Designing a minibinder for a DUF3090 domain-containing protein from Glutamicibacter nicotianae

This site poses two chemical problems at once. The target offers a helical face with methionines and other nonpolar side chains among charged ones, and beside it a strand edge whose backbone can accept a partner. A binder must cover the greasy surface while keeping that backbone within hydrogen-bonding reach. All structures and binding effects described here are computed, not observed.

Target sequence: MTATVNEFNWPDRVVIGTIGAPGSRTFYLQARAGSELSSIALEKQQAAVVAEMIDEMLDQLSTVKGNPFNVPEHTPVELVDNDPLEEVNESFRVGSMNLGWDATVAQVVLEAFSLNDEDDENFDPDGPGAVMRVRMPVGTARAFAMRTHEIVAAGRPMCANCGYPIDPDGHTCRDENGQ

Starting binder, 70 residues: MKEIIIEKDIELPEGTTLEDVRKEVREATKEYVKALNEYREEQEEALENGEEPPEPLIGYLIIRIYFANN

Backbone model:
Amino acid sequence: MTATVNEFNWPDRVVIGTIGAPGSRTFYLQARAGSELSSIALEKQQAAVVAEMIDEMLDQLSTVKGNPFNVPEHTPVELVDNDPLEEVNESFRVGSMNLGWDATVAQVVLEAFSLNDEDDENFDPDGPGAVMRVRMPVGTARAFAMRTHEIVAAGRPMCANCGYPIDPDGHTCRDENGQ
Amino acid sequence: MKEIIIEKDIELPEGTTLEDVRKEVREATKEYVKALNEYREEQEEALENGEEPPEPLIGYLIIRIYFANN
Repeated sequence: MTATVNEFNWPDRVVIGTIGAPGSRTFYLQARAGSELSSIALEKQQAAVVAEMIDEMLDQLSTVKGNPFNVPEHTPVELVDNDPLEEVNESFRVGSMNLGWDATVAQVVLEAFSLNDEDDENFDPDGPGAVMRVRMPVGTARAFAMRTHEIVAAGRPMCANCGYPIDPDGHTCRDENGQ
Repeated sequence: MKEIIIEKDIELPEGTTLEDVRKEVREATKEYVKALNEYREEQEEALENGEEPPEPLIGYLIIRIYFANN
């Protein structure tokens, strides 16, 4: 069986973002190339892992003598995508990923593979898997990783007693009656 | 063509930290970087000695990530 591959070799946009309220956010990896837009669902940990992997891969690649790939030491902040997600139509949920490096064009290659879960209401045990492949030049990959770290860090758990978010610096629990 | 192909499988069992992930990626990428630096040094030495240069390099690094607790 041949998997359906959605390729973004020259994406206009690659971002991880969220939909939903704090404490119940759903993460999506979204890529756009012209009129093609694809969104795939993933877990917070999967997003955190891929951002860490990209940073470490690029850090090591920058140590090649003379930095021939021009890996930026600092994220080019003008490339960081702070815009909200575009309309999300979930293509699939991520089950596994490949992170690759293509030295011939100096690009990071991210491939995400579908999760086949019998509890999924759209599950087809005989259907082909789905793949999203996204290519990112080194500056874009740095920016993608930086934004992903920010999005992951923005999630705050909700306090079970008062229903307000728990701040990173600490939490003073409030009674619903104005405290 | 001379190829440098480094493939690494990373399984993420419950309890794996982000530092564990960075270490695995670091080790795999360092192996690729070492091979690339050796190739580039061989290329420079051939030029300095008036020798035939080594074959062109085609290189890939692929790190596969398996989330054990889907």

The starting binder lays its helix along the target's Val49, Met53, Met57 and Leu61, and pairs its second strand with the target's Met97, Leu99 and Trp101. Each candidate makes replacements in the binder and is compared with the reference, the best design so far.

The first candidate combines Pro13→Leu, Asn37→Asp and Tyr60→Leu, and is predicted to bind better. Loop position 13 has no lasting target contact either way, and strand position 60 gives up a faint touch on the target's Trp101. On the helix, Asp37 keeps asparagine's hydrogen bond to the backbone of the target's Lys65. A negative charge near that lysine may help, but no replacement can be credited alone. All three enter the reference.

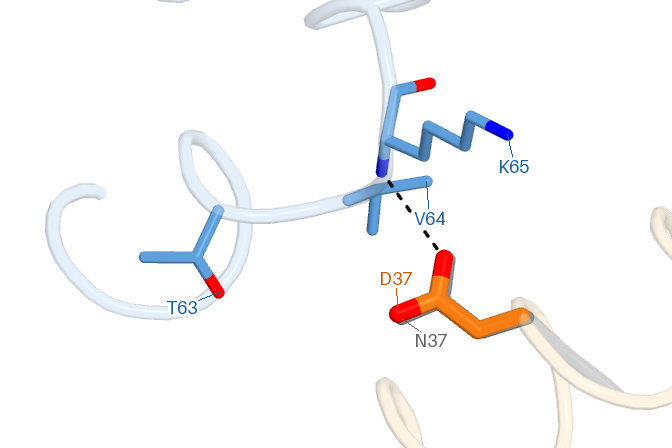
Asn37→Asp beside the target's Thr63, Val64 and Lys65, with the old side chain gray, the new one orange and target residues blue. Each close-up shows one of several predicted models, with close polar atoms joined by dashes; some don't hold up in repeat predictions, and the text doesn't count them.

With Arg64→Asn and Asn70→Gln, predicted binding is about the same. Strand position 64 rests against the target's Asn98 with either side chain, while the terminal residue loses only a glancing contact with the target's Glu43. Little changes at the interface, and the reference stands.

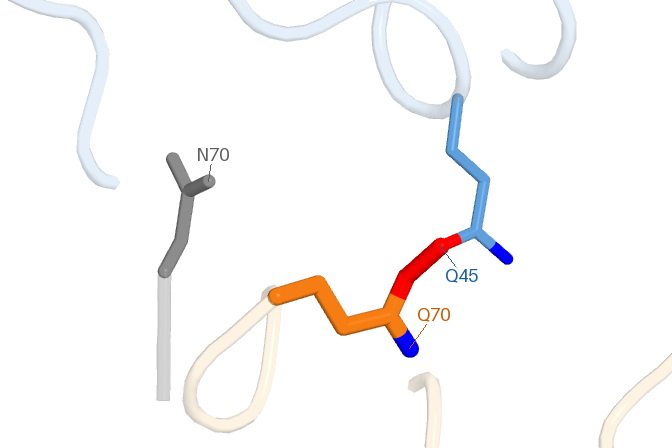
Asn70→Gln near the target's Gln45, with the old binder overlaid on the new pose.

Lys30→Met with Leu61→Phe is expected to give a weaker binder. Helix position 30 still meets the target's Gln60. In the strand, the binder's Leu61 lies against the target's Met57 and Trp101 and forms a backbone hydrogen bond with the latter; phenylalanine retains only the packing on Trp101. The ring may pry the strands apart, although it is not tested alone. Neither replacement is kept.

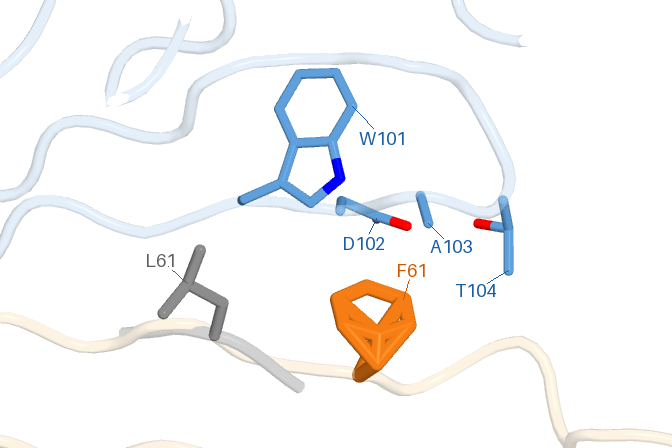
Leu61→Phe with the target's Trp101, Asp102, Ala103 and Thr104, the old binder overlaid on the new pose.

Phe67→Tyr leaves predicted binding essentially unchanged. Near the end of the binder's second strand, phenylalanine sits against the target's Gln46, Val49, Ser96 and Met97, whereas tyrosine only grazes Gln45, Gln46 and Gly95. The binder's Ile65 now reaches the target's Val49, which may offset the loss. The reference keeps phenylalanine.

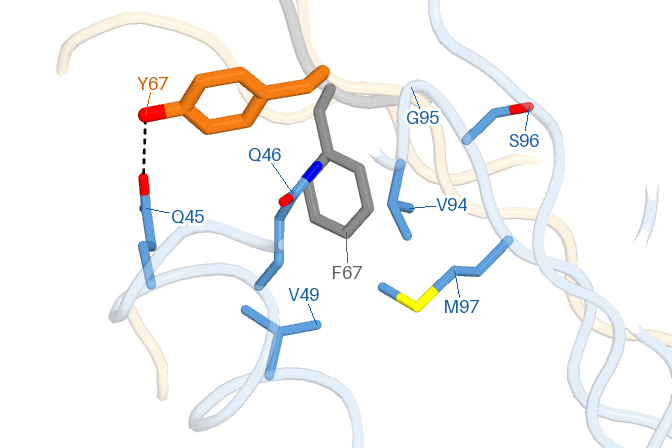
Phe67→Tyr among target residues including Gln46, Val49, Gly95 and Met97.

A candidate carrying Arg26→Lys and Arg64→Asn is about as likely to bind as the reference, by the model. On the helix, lysine stays against the target's Glu56 and Gln60 but lacks arginine's salt bridge to Glu56. Asn64 again lies on the target's Asn98. The bridge appears dispensable, perhaps because water competes well for exposed charges. The pair is set aside.

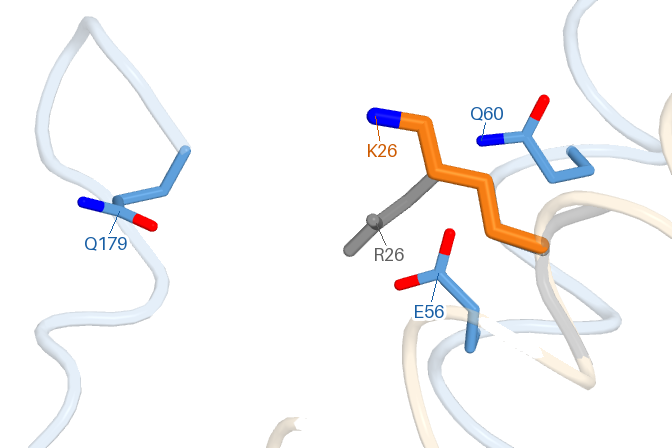
Arg26→Lys with the target's Glu56, Gln60 and Gln179, the old binder overlaid on the new pose.

Together, Val33→Ala and Ile65→Trp are predicted to diminish binding sharply. On the helix, valine covers the target's Leu61 and Val64, while alanine merely skims the area. In the strand, tryptophan keeps isoleucine's contact with the target's Met53 and its backbone bond to Met97, and adds packing on Val49, Val50 and Met97. Yet its binder neighbors suffer: Ile63 loses the target's Met57, and Phe67 loses Val49. A hollow at one position, crowding at the other, or both could be responsible. Both replacements are dropped.

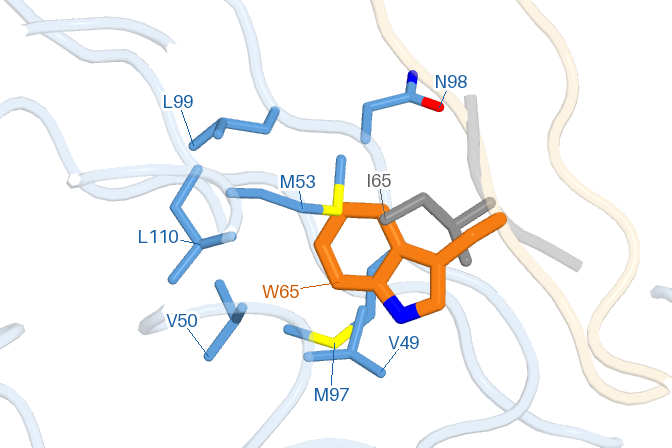
Ile65→Trp among target residues including Val49, Val50, Met53 and Met97.

With Tyr32→Glu, predicted binding is weaker. The tyrosine ring extends from the binder's helix onto the target's Leu61 and Trp101, while glutamate makes only slight contact with Trp101 and Ala103. A small charged group is probably a poor cover for this nonpolar patch, and a new backbone bond from the binder's Gly59 to the target's Ala103 does not make up for it. Tyrosine stays.

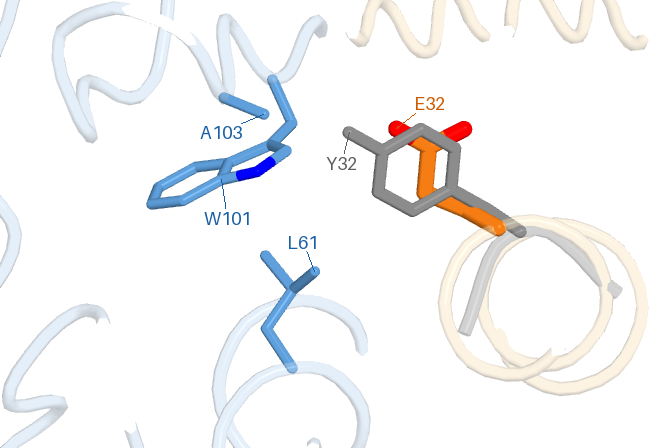
Tyr32→Glu beside the target's Leu61, Trp101 and Ala103.

Ile63→Phe is predicted to boost binding. Both side chains project from the strand onto the target's Met53 and Met57, and the backbone bond to Leu99 holds. Since these partners are unchanged, the explanation may be a closer fit: flexible methionines can mold around a ring, and their sulfur interacts favorably with aromatics. The binder's Ile65 also gains packing on the target's Met97. Phe63 joins the reference.

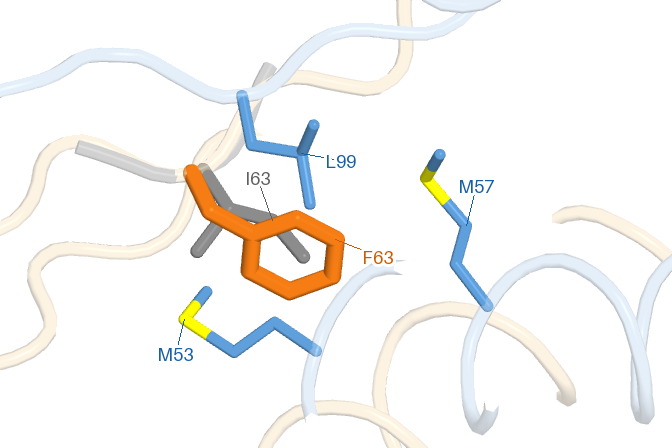
Ile63→Phe with the target's Met53, Met57 and Leu99.

Three helix replacements, Leu18→Met, Leu36→Ile and Glu41→Leu, make no appreciable difference to predicted binding. Met18 adds the target's Ala48 to leucine's contacts with Val49 and Glu52. Ile36 holds the target's Val64 but loses Phe69, and Leu41 forfeits a salt bridge to the target's Lys65. Gains and losses may cancel, or each may be minor. None is adopted.

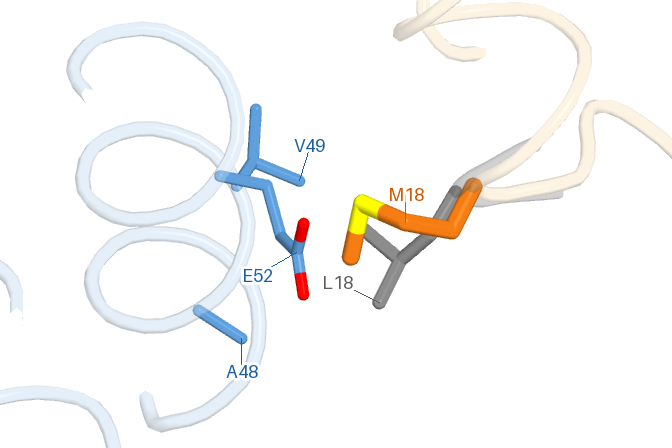
Leu18→Met beside the target's Ala48, Val49 and Glu52.

Arg64→Asn on its own is predicted to bind about as well as the reference. Arginine here only brushes the target's Met97 and Asn98, while asparagine makes a hydrogen bond to Asn98. That bond may simply replace one with water, and the binder's Ile62 loses its contact with the same residue. Arginine remains.

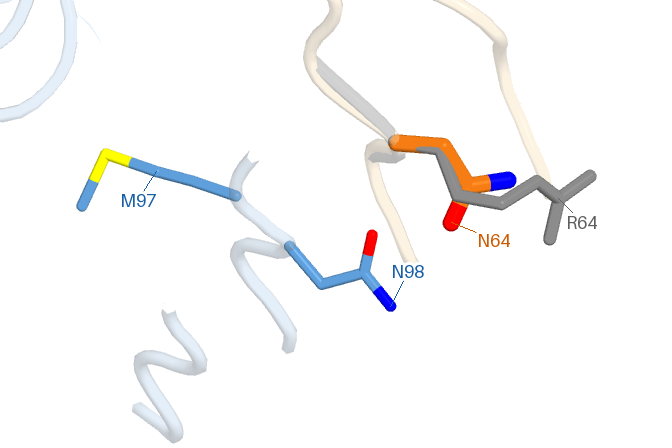
Arg64→Asn next to the target's Met97 and Asn98.

The candidate with Asp37→Pro and Ile62→Leu is much less likely to bind, by the model. Strand position 62 touches the target's Asn98 as before. Proline, however, loses aspartate's packing and hydrogen bond with the target's Lys65, and the binder's Arg40 comes away from the target's Pro68. Lacking a backbone NH, proline tends to disrupt helices, so it is the likelier cause, though the two are not separated. The reference is unchanged.

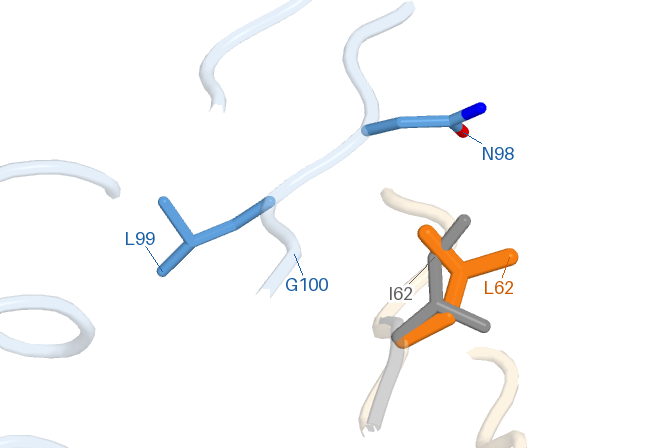
Ile62→Leu with the target's Asn98, Leu99 and Gly100.

For Asn70→Gln alone, predicted binding is much the same. In the current reference, the terminal asparagine bonds to the backbone of the target's Gly95 and touches Leu115; glutamine has no persistent contact. A mobile chain end probably contributes little, even when it looks well placed. The replacement is not kept.

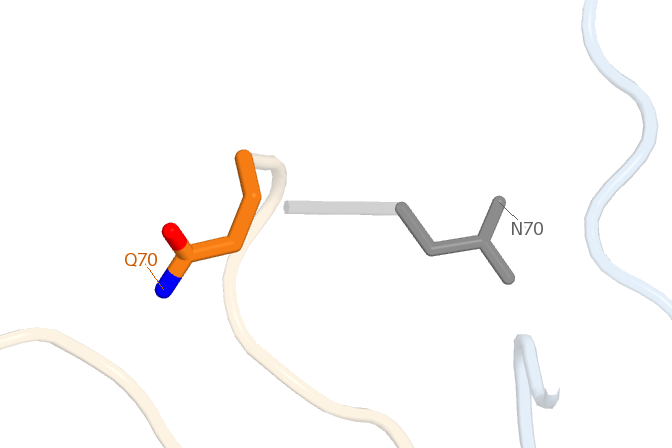
Asn70→Gln, with no target residue close enough to be drawn.

Combining Arg26→Lys, Phe63→Ile and Phe67→Leu yields a design predicted to bind worse. Lys26 again lacks the salt bridge to the target's Glu56. Ile63 still meets the target's Met53 and Met57, but undoes an earlier predicted gain, which could suffice to explain the decline. Leu67 retains only the target's Gln46; its share is uncertain, since tyrosine also shed contacts there without evident cost. The reference keeps all three of its residues.

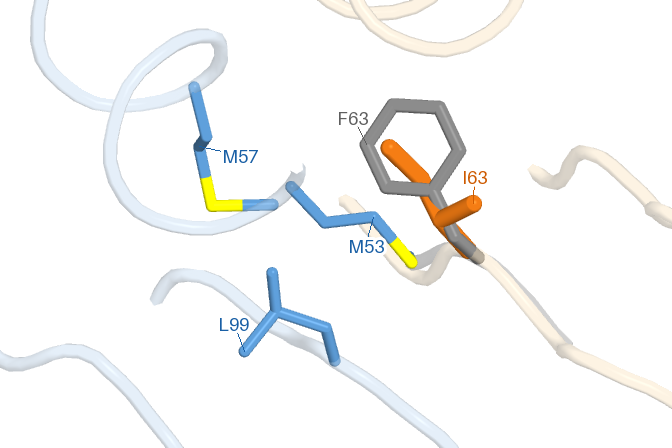
Phe63→Ile with the target's Met53, Met57 and Leu99.

By itself, Arg26→Lys is expected to make neither a stronger nor a weaker binder. The salt bridge disappears while packing on the target's Glu56 and Gln60 persists. This supports the view that the bridge matters little, and points to the strand replacements in the preceding candidate. Arg26 is retained.

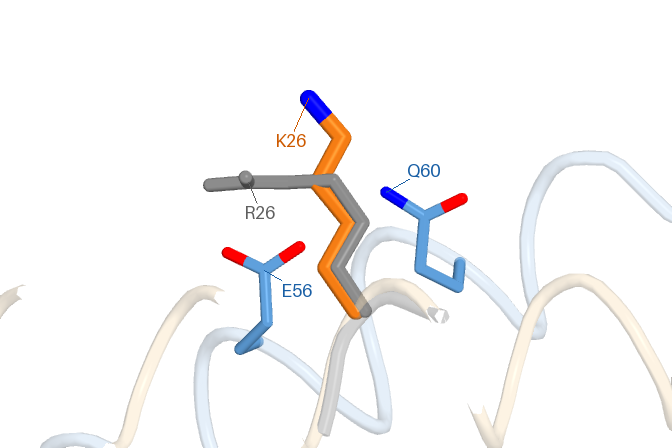
Arg26→Lys beside the target's Glu56 and Gln60.

With Leu12→Val and Tyr32→Phe, the design is expected to be a stronger binder. In the first strand, valine keeps leucine's contact with the target's Val49 and adds Gln45. Phe32 still covers the target's Leu61 and Trp101 and now reaches Ala103, whose backbone also bonds to the binder's Gly59. Removing the hydroxyl may let the ring settle into nonpolar surroundings, though either replacement could supply the gain. Both are carried forward.

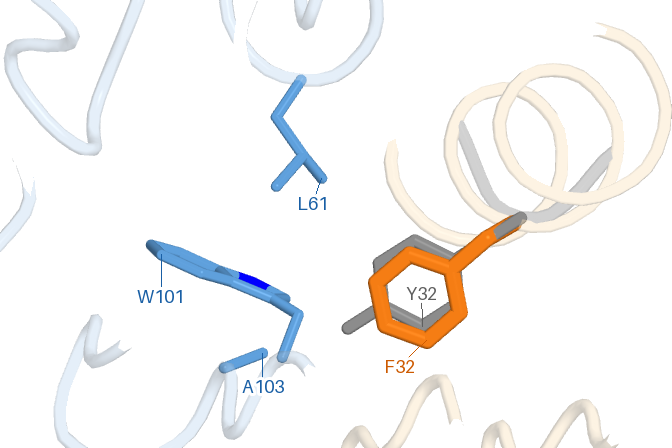
Tyr32→Phe with the target's Leu61, Trp101 and Ala103.

That candidate is the best overall, carrying Leu12→Val, Pro13→Leu, Tyr32→Phe, Asn37→Asp, Tyr60→Leu and Ile63→Phe. It is predicted to bind far better than the starting design, with a confidently modelled interface.

Final binder: MKEIIIEKDIEVLEGTTLEDVRKEVREATKEFVKALDEYREEQEEALENGEEPPEPLIGLLIFRIYFANN

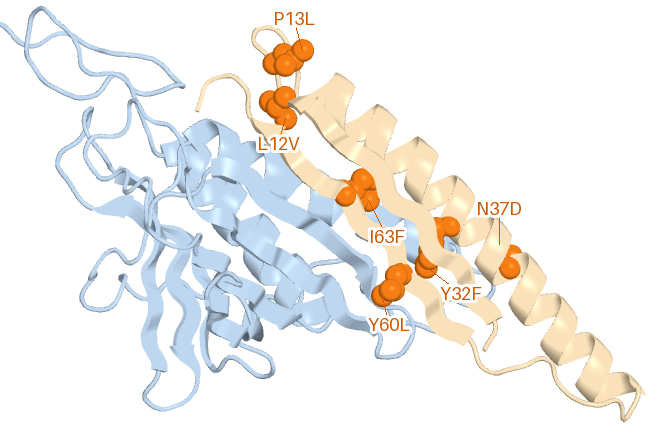
The whole final complex, with the target pale blue, the binder pale orange and side chains that differ from the start as orange spheres.

The predictions favor a nonpolar core alongside intact backbone pairing with the target's Met97, Leu99 and Trp101, extended to Ala103. The clearest preferences are for aromatic rings: phenylalanine at binder position 63, over the target's Met53 and Met57, and phenylalanine or tyrosine at 32, over the target's Leu61 and Trp101. Evidence from combined replacements suggests keeping the binder's Leu61, Ile65 and Val33 as medium-sized aliphatics, and a hydrogen-bonding residue such as aspartate at 37, facing the target's Lys65. Position 67 accepts either phenylalanine or tyrosine.

The polar replacements tried at binder positions 26, 64 and 70 leave predicted binding about level. The predictions argue against glutamate at 32 and, less directly, against proline within the helix, alanine at 33 and bulky rings at 61 or 65. What this target appears to reward is a close nonpolar fit that leaves the helix and the paired strands undisturbed.